A glutamate on a helix of GpW, a protein from Betaproteobacteria, lies where the two chains of an antibody Fv meet their target. A tyrosine follows it, and more glutamates and several nonpolar side chains lie nearby.

Target sequence: MSAACTANQLQQARARLQAYLAAEVRILESQEYVIGNGGTARRNRRADLESVQAGIKEVRAEIQRLESLAEPRVAYIRPY

Starting Fv: VH: DVQLQESGPSLVKPSQTLSLTCSVTGDSVTKDYWSWIRKFPGNRLEYMGYVNIDGNTHYNPSLKSRISITRDTSKNQYYLDLNSVTTEDTATYYCANKIPKYWGQGTLVTVSA VL: DIVLTQSPATLSVTPGNSVSLSCRASQSSSRLLHWYQQKSHESPRLLIKYYFHQNSGIPSRFSGSGSGTDFTLSINSVETEDFGMYFCQQNRKDPYTFGGGTKLEIK

Predicted starting complex, target first:
Amino acid sequence: MSAACTANQLQQARARLQAYLAAEVRILESQEYVIGNGGTARRNRRADLESVQAGIKEVRAEIQRLESLAEPRVAYIRPY
Amino acid sequence: DVQLQESGPSLVKPSQTLSLTCSVTGDSVTKDYWSWIRKFPGNRLEYMGYVNIDGNTHYNPSLKSRISITRDTSKNQYYLDLNSVTTEDTATYYCANKIPKYWGQGTLVTVSA
Amino acid sequence: DIVLTQSPATLSVTPGNSVSLSCRASQSSSRLLHWYQQKSHESPRLLIKYYFHQNSGIPSRFSGSGSGTDFTLSINSVETEDFGMYFCQQNRKDPYTFGGGTKLEIK
């Protein structure tokens, strides 16, 4: 995979992360401002939050993988 | 941009009611939760209470018998009334939204004979 | 009441070094924990909301982390404008509470 391809994929993954983070904030703010009996709505927002948080975890793992590919490559001699 | 500005007296005598006004610009007082927060000498912050979007209030239990938060939608203002003040109520008073994200500049109120 | 215990009370640092400020909650805040900076004669400024989300306009050197009841505000490469008071705050349960604060001062 070329360095330019990795850099482009890394930029796209970071943009996806920012979208997930913005979605998480919107859900959390909605929970803070909800008043009254919203049991069903509260359960739906909890499920949405868990889905968004799972997506954040996945994208962060992808970013970490892409960052390891984008690092300068140095040959190592590892002792056993 | 939401801006908040406190106004009211800087000196109040013990046993009187402390009354403050917060003027809200850049948003309607009916479209957010609005709070009062105070900072005592020594950097301790206390969240006093808030009024929500539908006009219902929530007060810190330590203040519930003395505090009243109200709003006037025609003036886009909300208010703090704290009854029966003592020197221990000397603090800088801030208006803010619920989180809070927006803060007024703060007004020092001294309670002294 | 959820008690927020901040440590240390005072932290002396040379500009350019990195620091971590601790906030410990007596019970879980379920992501409803925020960090504020207050400089002398200024109003508090929201830095980090919901554990680790930077508020708009906050420099990237400020970051939040933590889980459960243990939370950290990190400042990488402290600058001279960063000195002041730092507070954590929870909106999980009424009454909403603040930590006692950490003073960040020049060493």
């Amino acid at each position: 995979m070329s360095a330019a391809c990795t850099a482009n994929q890394l930029q796209q993954a970071r943009a996806r992360l920012q979208a997930y983070l913005a979605a998480e904030v919107r859900i959390l703010e909605s929970q803070e401002y909800v008043i009254g009996n919203g049991g069903t709505a509260r359960r739906n927002r909890r499920a949405d939050l868990e889905s968004v948080q799972a997506g954040i975890k996945e994208v962060r793992a992808e970013i970490q993988r892409l960052e390891s590919l984008a690092e300068p490559r140095v040959a190592y001699i590892r002792p056993y | 941009d939401v801006q908040l500005q406190e106004s009211g007296p800087s000196l109040v005598k013990p046993s009187q009611t402390l009354s403050l006004t917060c003027s809200v610009t850049g948003d309607s007082v009916t479209k957010d939760y609005w709070s009062w927060i105070r900072k005592f000498p020594g950097n301790r912050l206390e969240y006093m209470g808030y009024v929500n979007i539908d006009g219902n209030t929530h007060y810190n239990p330590s203040l519930k018998s003395r505090i009243s938060i109200t709003r006037d939608t025609s003036k886009n203002q909300y208010y703090l009334d704290l009854n029966s003040v003592t020197t221990e109520d000397t603090a800088t008073y801030y208006c803010a939204n619920k989180i809070p994200k927006y803060w007024g500049q703060g007004t020092l109120v001294t309670v002294s004979a | 009441d959820i008690v927020l215990t901040q440590s240390p009370a005072t932290l002396s640092v040379t500009p350019g070094n990195s620091v971590s400020l601790s906030c410990r909650a007596s019970q879980s805040s379920s992501r409803l924990l925020h960090w504020y900076q207050q400089k002398s004669h200024e109003s508090p400024r929201l830095l980090i909301k919901y554990y680790f989300h930077q508020n708009s306009g906050i420099p990237s050197r400020f970051s939040g982390s933590g889980s459960g009841t243990d939370f950290t505000l990190s400042i990488n490469s402290v600058e001279t404008e960063d000195f002041g008071m730092y507070f954590c705050q929870q909106n999980r349960k009424d009454p909403y509470t603040f930590g006692g604060g950490t003073k960040l001062e020049i060493k």

All structures here are predictions, and every effect on binding is computed from them, not measured. H: and L: mark the Fv's heavy and light chains, each numbered sequentially, and residues without a prefix belong to the target.

That glutamate, Glu32, starts out hydrogen-bonded to L:Tyr50 and L:Asn91. The light chain also covers the stretch from Leu21 to Glu29, while the heavy chain meets Tyr33 and Ile35. Each mutant is built on and compared with the working design, the best found so far.

The first mutant is H:Tyr33Ile + L:Phe52Tyr. H:Tyr33, in CDR-H1, rests against Tyr33 and Ile35, while L:Phe52, in CDR-L2, only grazes Leu21, Glu24 and Arg60. The predicted hold on the target is tighter, and this becomes the working design. H:Ile33 still meets Tyr33, and L:Tyr52 lies against Leu21 and hydrogen-bonds to Glu24. The added hydroxyl plausibly helps, though either substitution could be responsible.

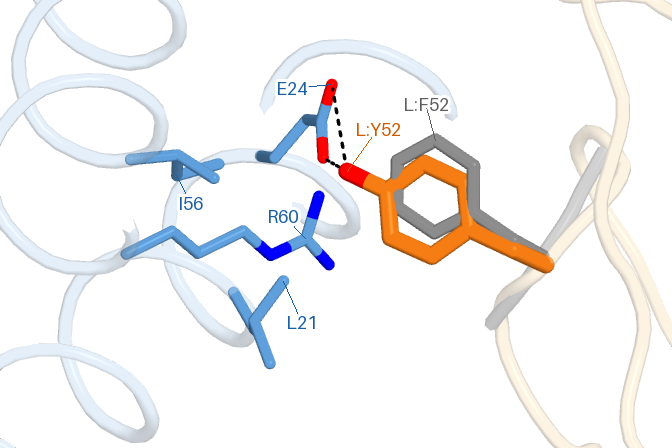
L:Phe52Tyr beside Leu21, Glu24, Ile56 and Arg60, with the old side chain gray, the new one orange and target residues blue. Throughout, dashed lines are the polar contacts of just the one model drawn; the text counts only contacts that most of the models share.

H:Ile99Leu alters a CDR-H3 residue that now just brushes Glu32. It leaves predicted affinity about unchanged and is not kept. Leucine brushes Glu32 too, so side-chain branching seems to matter little at such a loose contact.

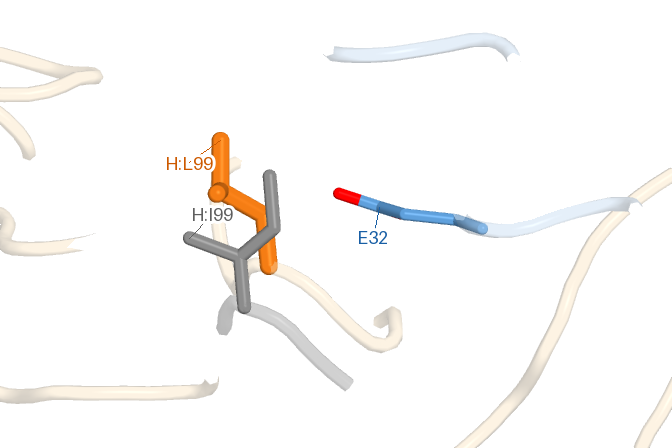
H:Ile99Leu beside Glu32.

In H:Lys98Phe + L:Arg31Leu, the CDR-H3 lysine skims Glu32 and the CDR-L1 arginine leans on Gln53. With both substitutions in place, the target is predicted to be engaged less well. The mutant cannot be placed reliably on the target. Removing positive charges near an acidic surface may hurt, but neither substitution can be singled out.

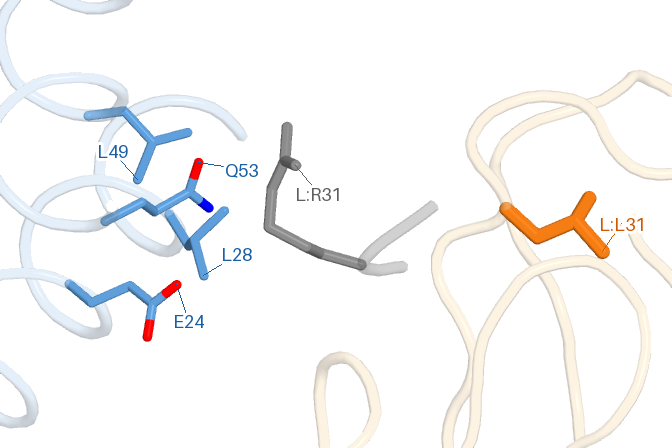
L:Arg31Leu, laid onto the earlier design's pose, with Glu24, Leu28, Leu49 and Gln53.

Next is L:Tyr52Leu, replacing the ring that touches Leu21 and hydrogen-bonds to Glu24. Predicted affinity worsens. No dependable pose emerges, but leucine cannot make that hydrogen bond, which is a likely cost.

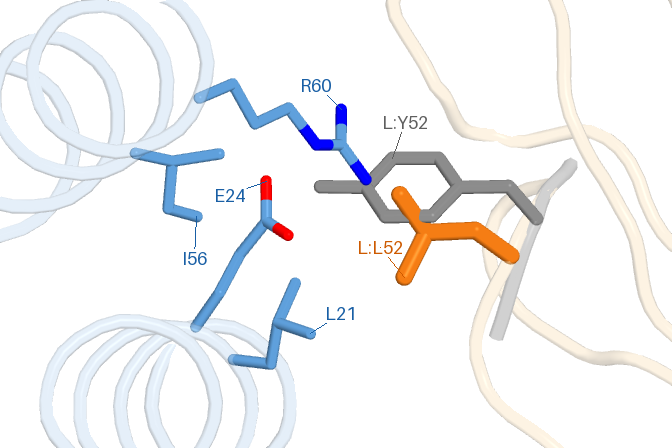
L:Tyr52Leu with Leu21, Glu24, Ile56 and Arg60.

L:Tyr50Leu replaces a CDR-L2 tyrosine that lies across Leu28 and Glu29 and hydrogen-bonds to Glu32. Bearing it, the Fv is expected to bind far less strongly. Its placement is uncertain; presumably leucine supplies neither the broad ring nor the hydroxyl this spot uses.

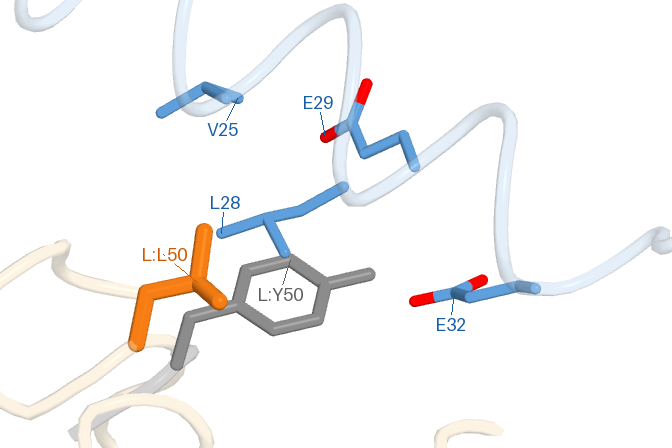
L:Tyr50Leu with Val25, Leu28, Glu29 and Glu32.

H:Ile99Leu + L:Tyr52Asn changes the light touch on Glu32 and the contacts with Leu21 and Glu24. The modelled complex is far less stable, with no trustworthy pose. Since H:Ile99Leu alone was neutral, suspicion falls on L:Asn52, which is polar but probably too short to stand in for tyrosine.

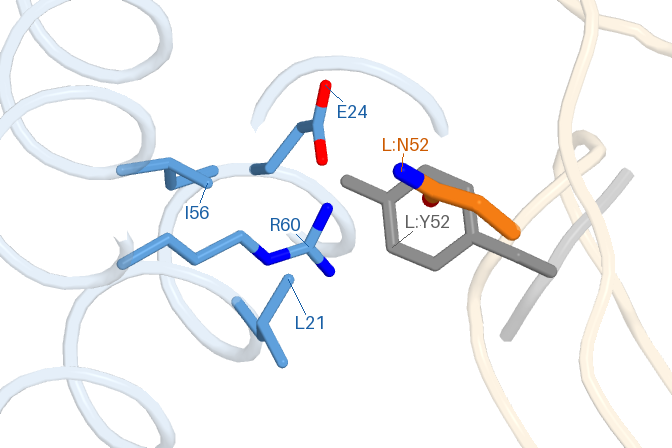
L:Tyr52Asn with Leu21, Glu24, Ile56 and Arg60.

The next change is L:Arg31Lys, at the arginine leaning on Gln53. The predicted hold is neither tighter nor looser, so arginine stays. Lysine reaches both Leu28 and Gln53, suggesting that either long, positive side chain serves.

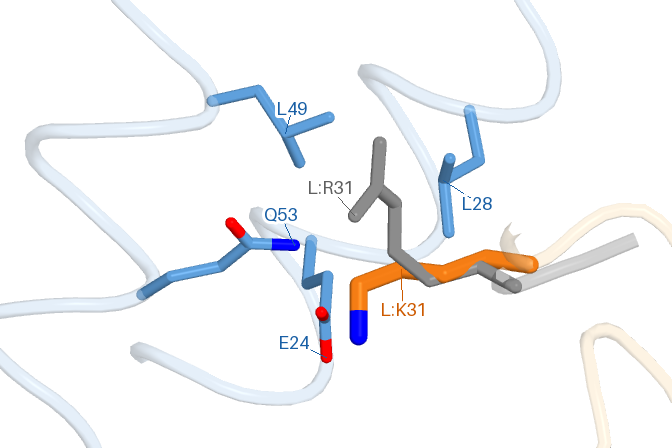
L:Arg31Lys with Glu24, Leu28, Leu49 and Gln53.

H:Asp32Pro + L:Tyr50Trp replaces a CDR-H1 aspartate hydrogen-bonded to Tyr33, along with the tyrosine contacting Leu28, Glu29 and Glu32. The pair lowers predicted affinity, and the binding geometry is unresolved. Proline has no carboxylate to offer Tyr33, and tryptophan is bulkier than tyrosine and lacks its hydroxyl, so either could be at fault.

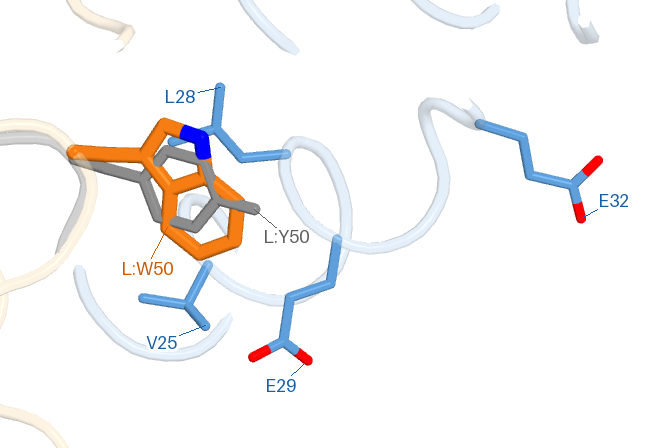
L:Tyr50Trp with Val25, Leu28, Glu29 and Glu32.

L:Leu32Phe + L:Tyr96Lys alters residues in CDR-L1 and CDR-L3 that have no consistent contact with the target. With these in place, modelled engagement is better, and the mutant becomes the working design. L:Phe32 spreads over Leu28, Gln31 and Glu32, while L:Lys96 still makes no lasting contact. The ring filling space beside the helix is the likelier explanation, although it is not tested alone.

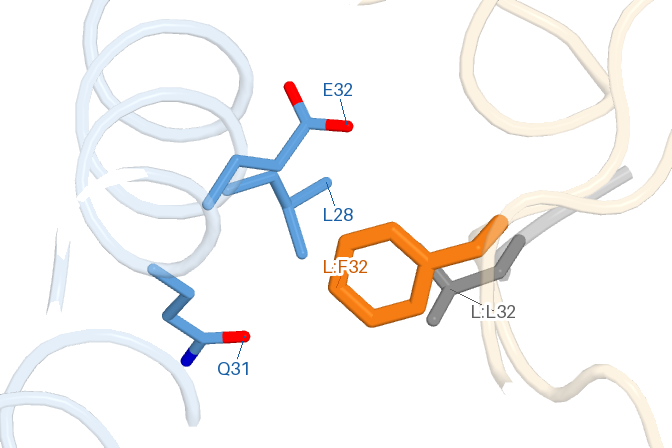
L:Leu32Phe with Leu28, Gln31 and Glu32.

In H:Asp54Met + L:Asn91Lys, the CDR-H2 aspartate adjoins Ile35 and the CDR-L3 asparagine hydrogen-bonds to Glu32. Predicted affinity is roughly maintained, and the pair is set aside. L:Lys91 forms a salt bridge with Glu32, and H:Met54 only grazes Asn37. Trading one polar bond for another may gain little, or the substitutions may offset each other.

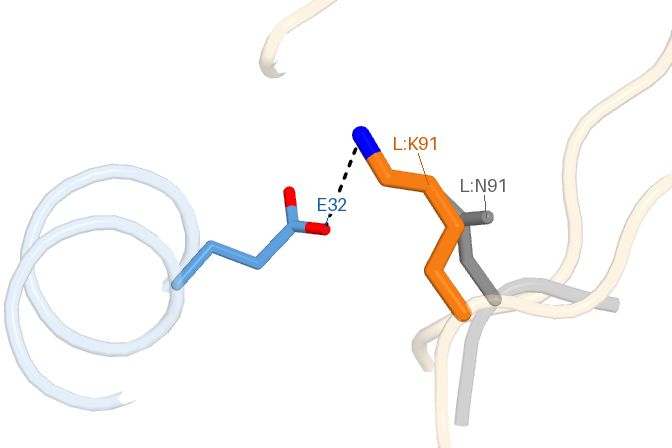
L:Asn91Lys beside Glu32.

H:Lys98Phe now comes alone, at a lysine that still only skims Glu32. This Fv is predicted to bind far more strongly and becomes the working design. H:Phe98 nestles against Glu32, Tyr33 and Gly36, and H:Ile33 and H:Tyr50 also reach Gly36. Glycine has no side chain, which probably leaves room for a flat ring to settle close. The earlier loss with this substitution may therefore reflect L:Arg31Leu or the different background.

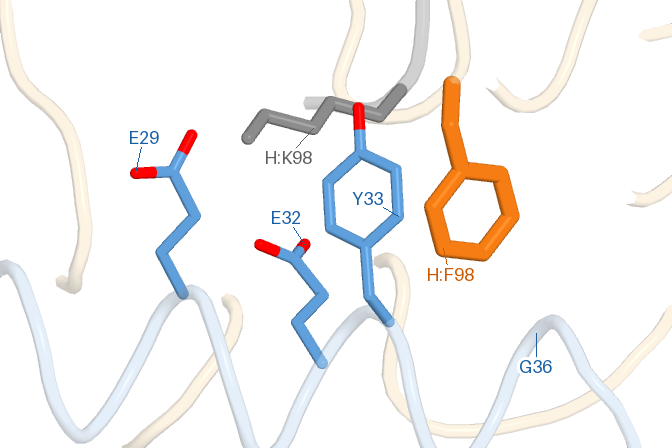
H:Lys98Phe with Glu29, Glu32, Tyr33 and Gly36.

H:Asp32Tyr + L:Tyr50Leu replaces the aspartate bonded to Tyr33 and the tyrosine that now hydrogen-bonds to both Glu32 and the Glu29 backbone. Following this, the computed complex is far less stable and has no reliable pose. L:Tyr50Leu was very costly alone and could account for the drop, leaving the effect of H:Asp32Tyr unknown.

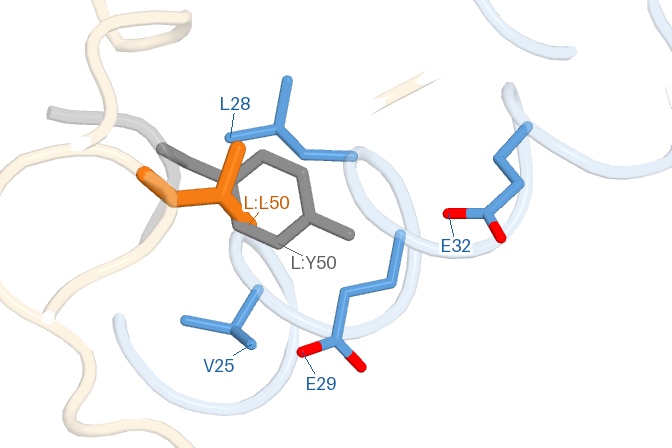
L:Tyr50Leu with Val25, Leu28, Glu29 and Glu32.

H:Ile99Leu + L:Tyr50Phe changes that same tyrosine and an isoleucine now seated against Glu29 and Tyr33. The predicted hold is far looser. L:Phe50 still covers Leu28, Glu29 and Glu32 but makes no hydrogen bonds, and H:Leu99 merely brushes Glu32. Both losses may contribute.

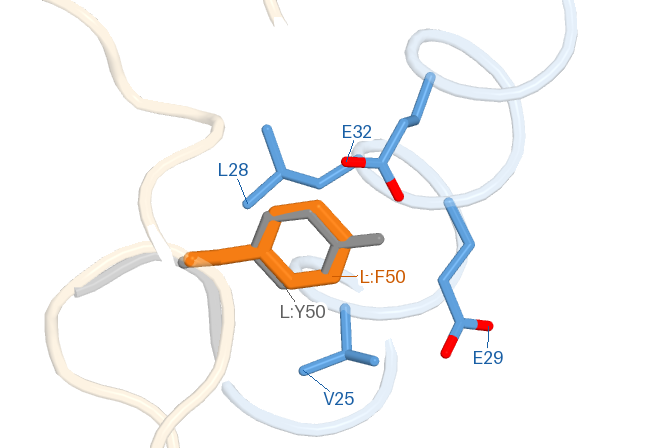
L:Tyr50Phe with Val25, Leu28, Glu29 and Glu32.

H:Ile99Leu by itself revisits the contact with Glu29 and Tyr33. It lowers predicted affinity. Leucine gives up both partners, and H:Asp32 and H:Ile33 also lose hold of Tyr33. This once neutral swap seems to matter now that the isoleucine fits snugly. The larger drop in the previous mutant suggests that removing the L:Tyr50 hydroxyl carries its own cost.

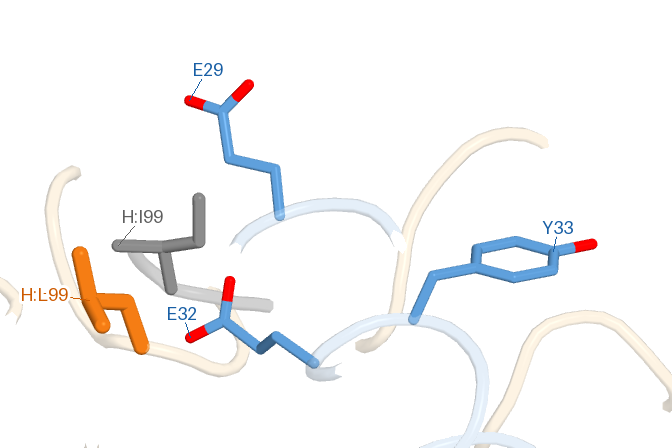
H:Ile99Leu with Glu29, Glu32 and Tyr33.

In H:Ile53Pro + L:Tyr51Arg, the CDR-H2 isoleucine touches Asn37 and hydrogen-bonds to it through its backbone, while the CDR-L2 tyrosine has no regular target contact. With both replaced, predicted engagement is far worse. H:Pro53 meets Tyr33 instead, H:Asp32 loses its bond to Tyr33, and L:Arg51 finds no steady partner. Proline lacks a backbone NH and restricts loop shape, a plausible but unisolated cause.

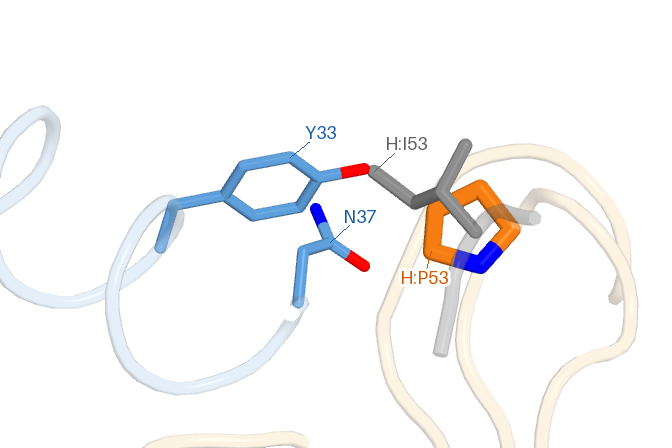
H:Ile53Pro with Tyr33 and Asn37.

H:Lys31Arg + H:Lys101Arg exchanges a CDR-H1 lysine with no persistent contact and a CDR-H3 lysine that grazes Glu29. Predicted affinity is about maintained, so both lysines stay. H:Arg101 makes a salt bridge with Glu29, while H:Arg31 remains unengaged. Such a bridge may gain little over contact with water.

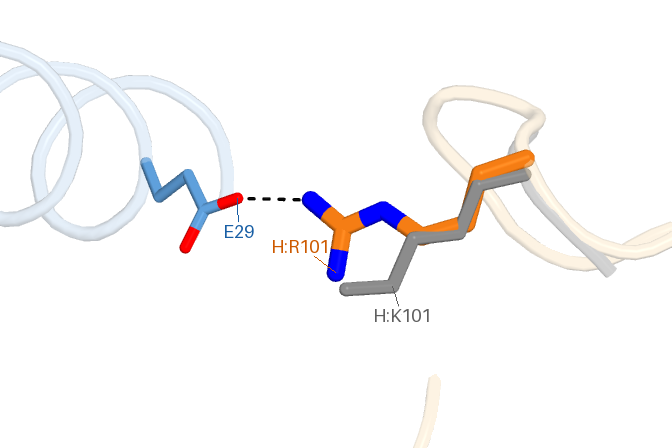
H:Lys101Arg beside Glu29.

L:Tyr50Phe + L:Asn91Ser alters two hydrogen-bond partners of Glu32. Bearing both, the Fv is expected to bind less strongly. L:Ser91 keeps its bond, whereas L:Phe50 lies along Val25, Leu28, Glu29 and Glu32 without forming any. Several heavy-chain contacts with Asn37 also disappear. The missing tyrosine hydroxyl is again a likely cause, though serine may share the blame.

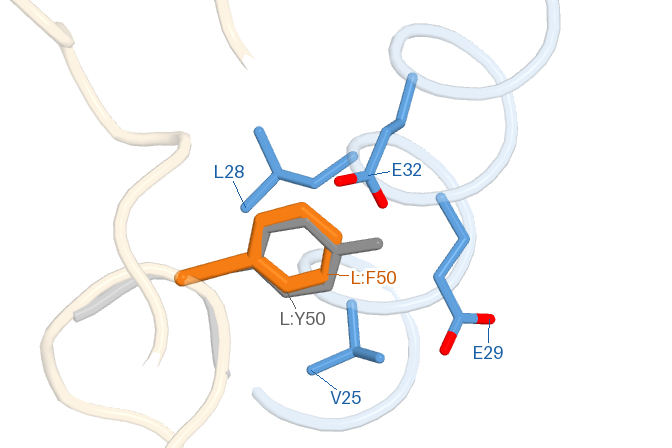
L:Tyr50Phe with Val25, Leu28, Glu29 and Glu32.

The best design overall carries H:Tyr33Ile + H:Lys98Phe + L:Leu32Phe + L:Phe52Tyr + L:Tyr96Lys. It is predicted to bind far better than the starting Fv, with moderate confidence in the modelled interface.

Final Fv: VH: DVQLQESGPSLVKPSQTLSLTCSVTGDSVTKDIWSWIRKFPGNRLEYMGYVNIDGNTHYNPSLKSRISITRDTSKNQYYLDLNSVTTEDTATYYCANFIPKYWGQGTLVTVSA VL: DIVLTQSPATLSVTPGNSVSLSCRASQSSSRFLHWYQQKSHESPRLLIKYYYHQNSGIPSRFSGSGSGTDFTLSINSVETEDFGMYFCQQNRKDPKTFGGGTKLEIK

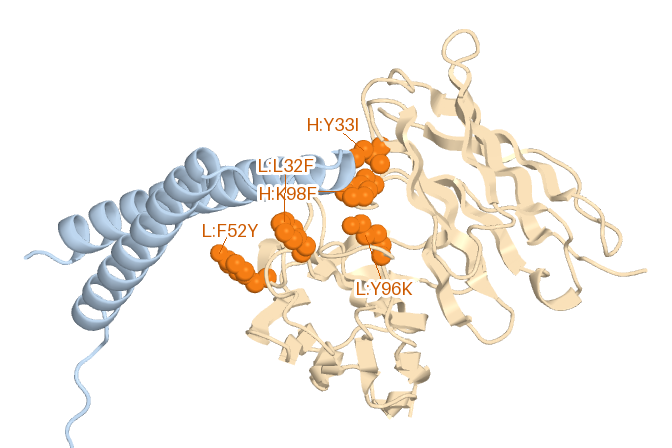
The final complex, with the target pale blue, the Fv pale orange and side chains that differ from the start shown as orange spheres.

For this target, the predictions favor aromatic rings laid along the helix, with hydrogen-bond donors where they meet its glutamates. Glu32 is the hub, bonded to L:Tyr50, L:His34 and L:Asn91. Glu24 pairs with L:His53 and L:Tyr52, whose ring also covers Leu21. Phenylalanine suits H:98, against Glu32, Tyr33 and Gly36, and appears to suit L:32, against Leu28, Gln31, Glu32 and Ile35. Around Tyr33 and Asn37, the favored arrangement has aspartate at H:32 and isoleucines at H:33, H:53 and H:99.

The predictions argue most clearly against replacing the tyrosines at L:50 and L:52, and against leucine at H:99 once that position is snugly seated. Both proline mutants also fare worse, though each carries a second substitution. Despite the acidic surface, mutants with new salt bridges to Glu29 or Glu32 bring no predicted gain; the largest advance comes from replacing a loosely placed lysine with a ring that fits.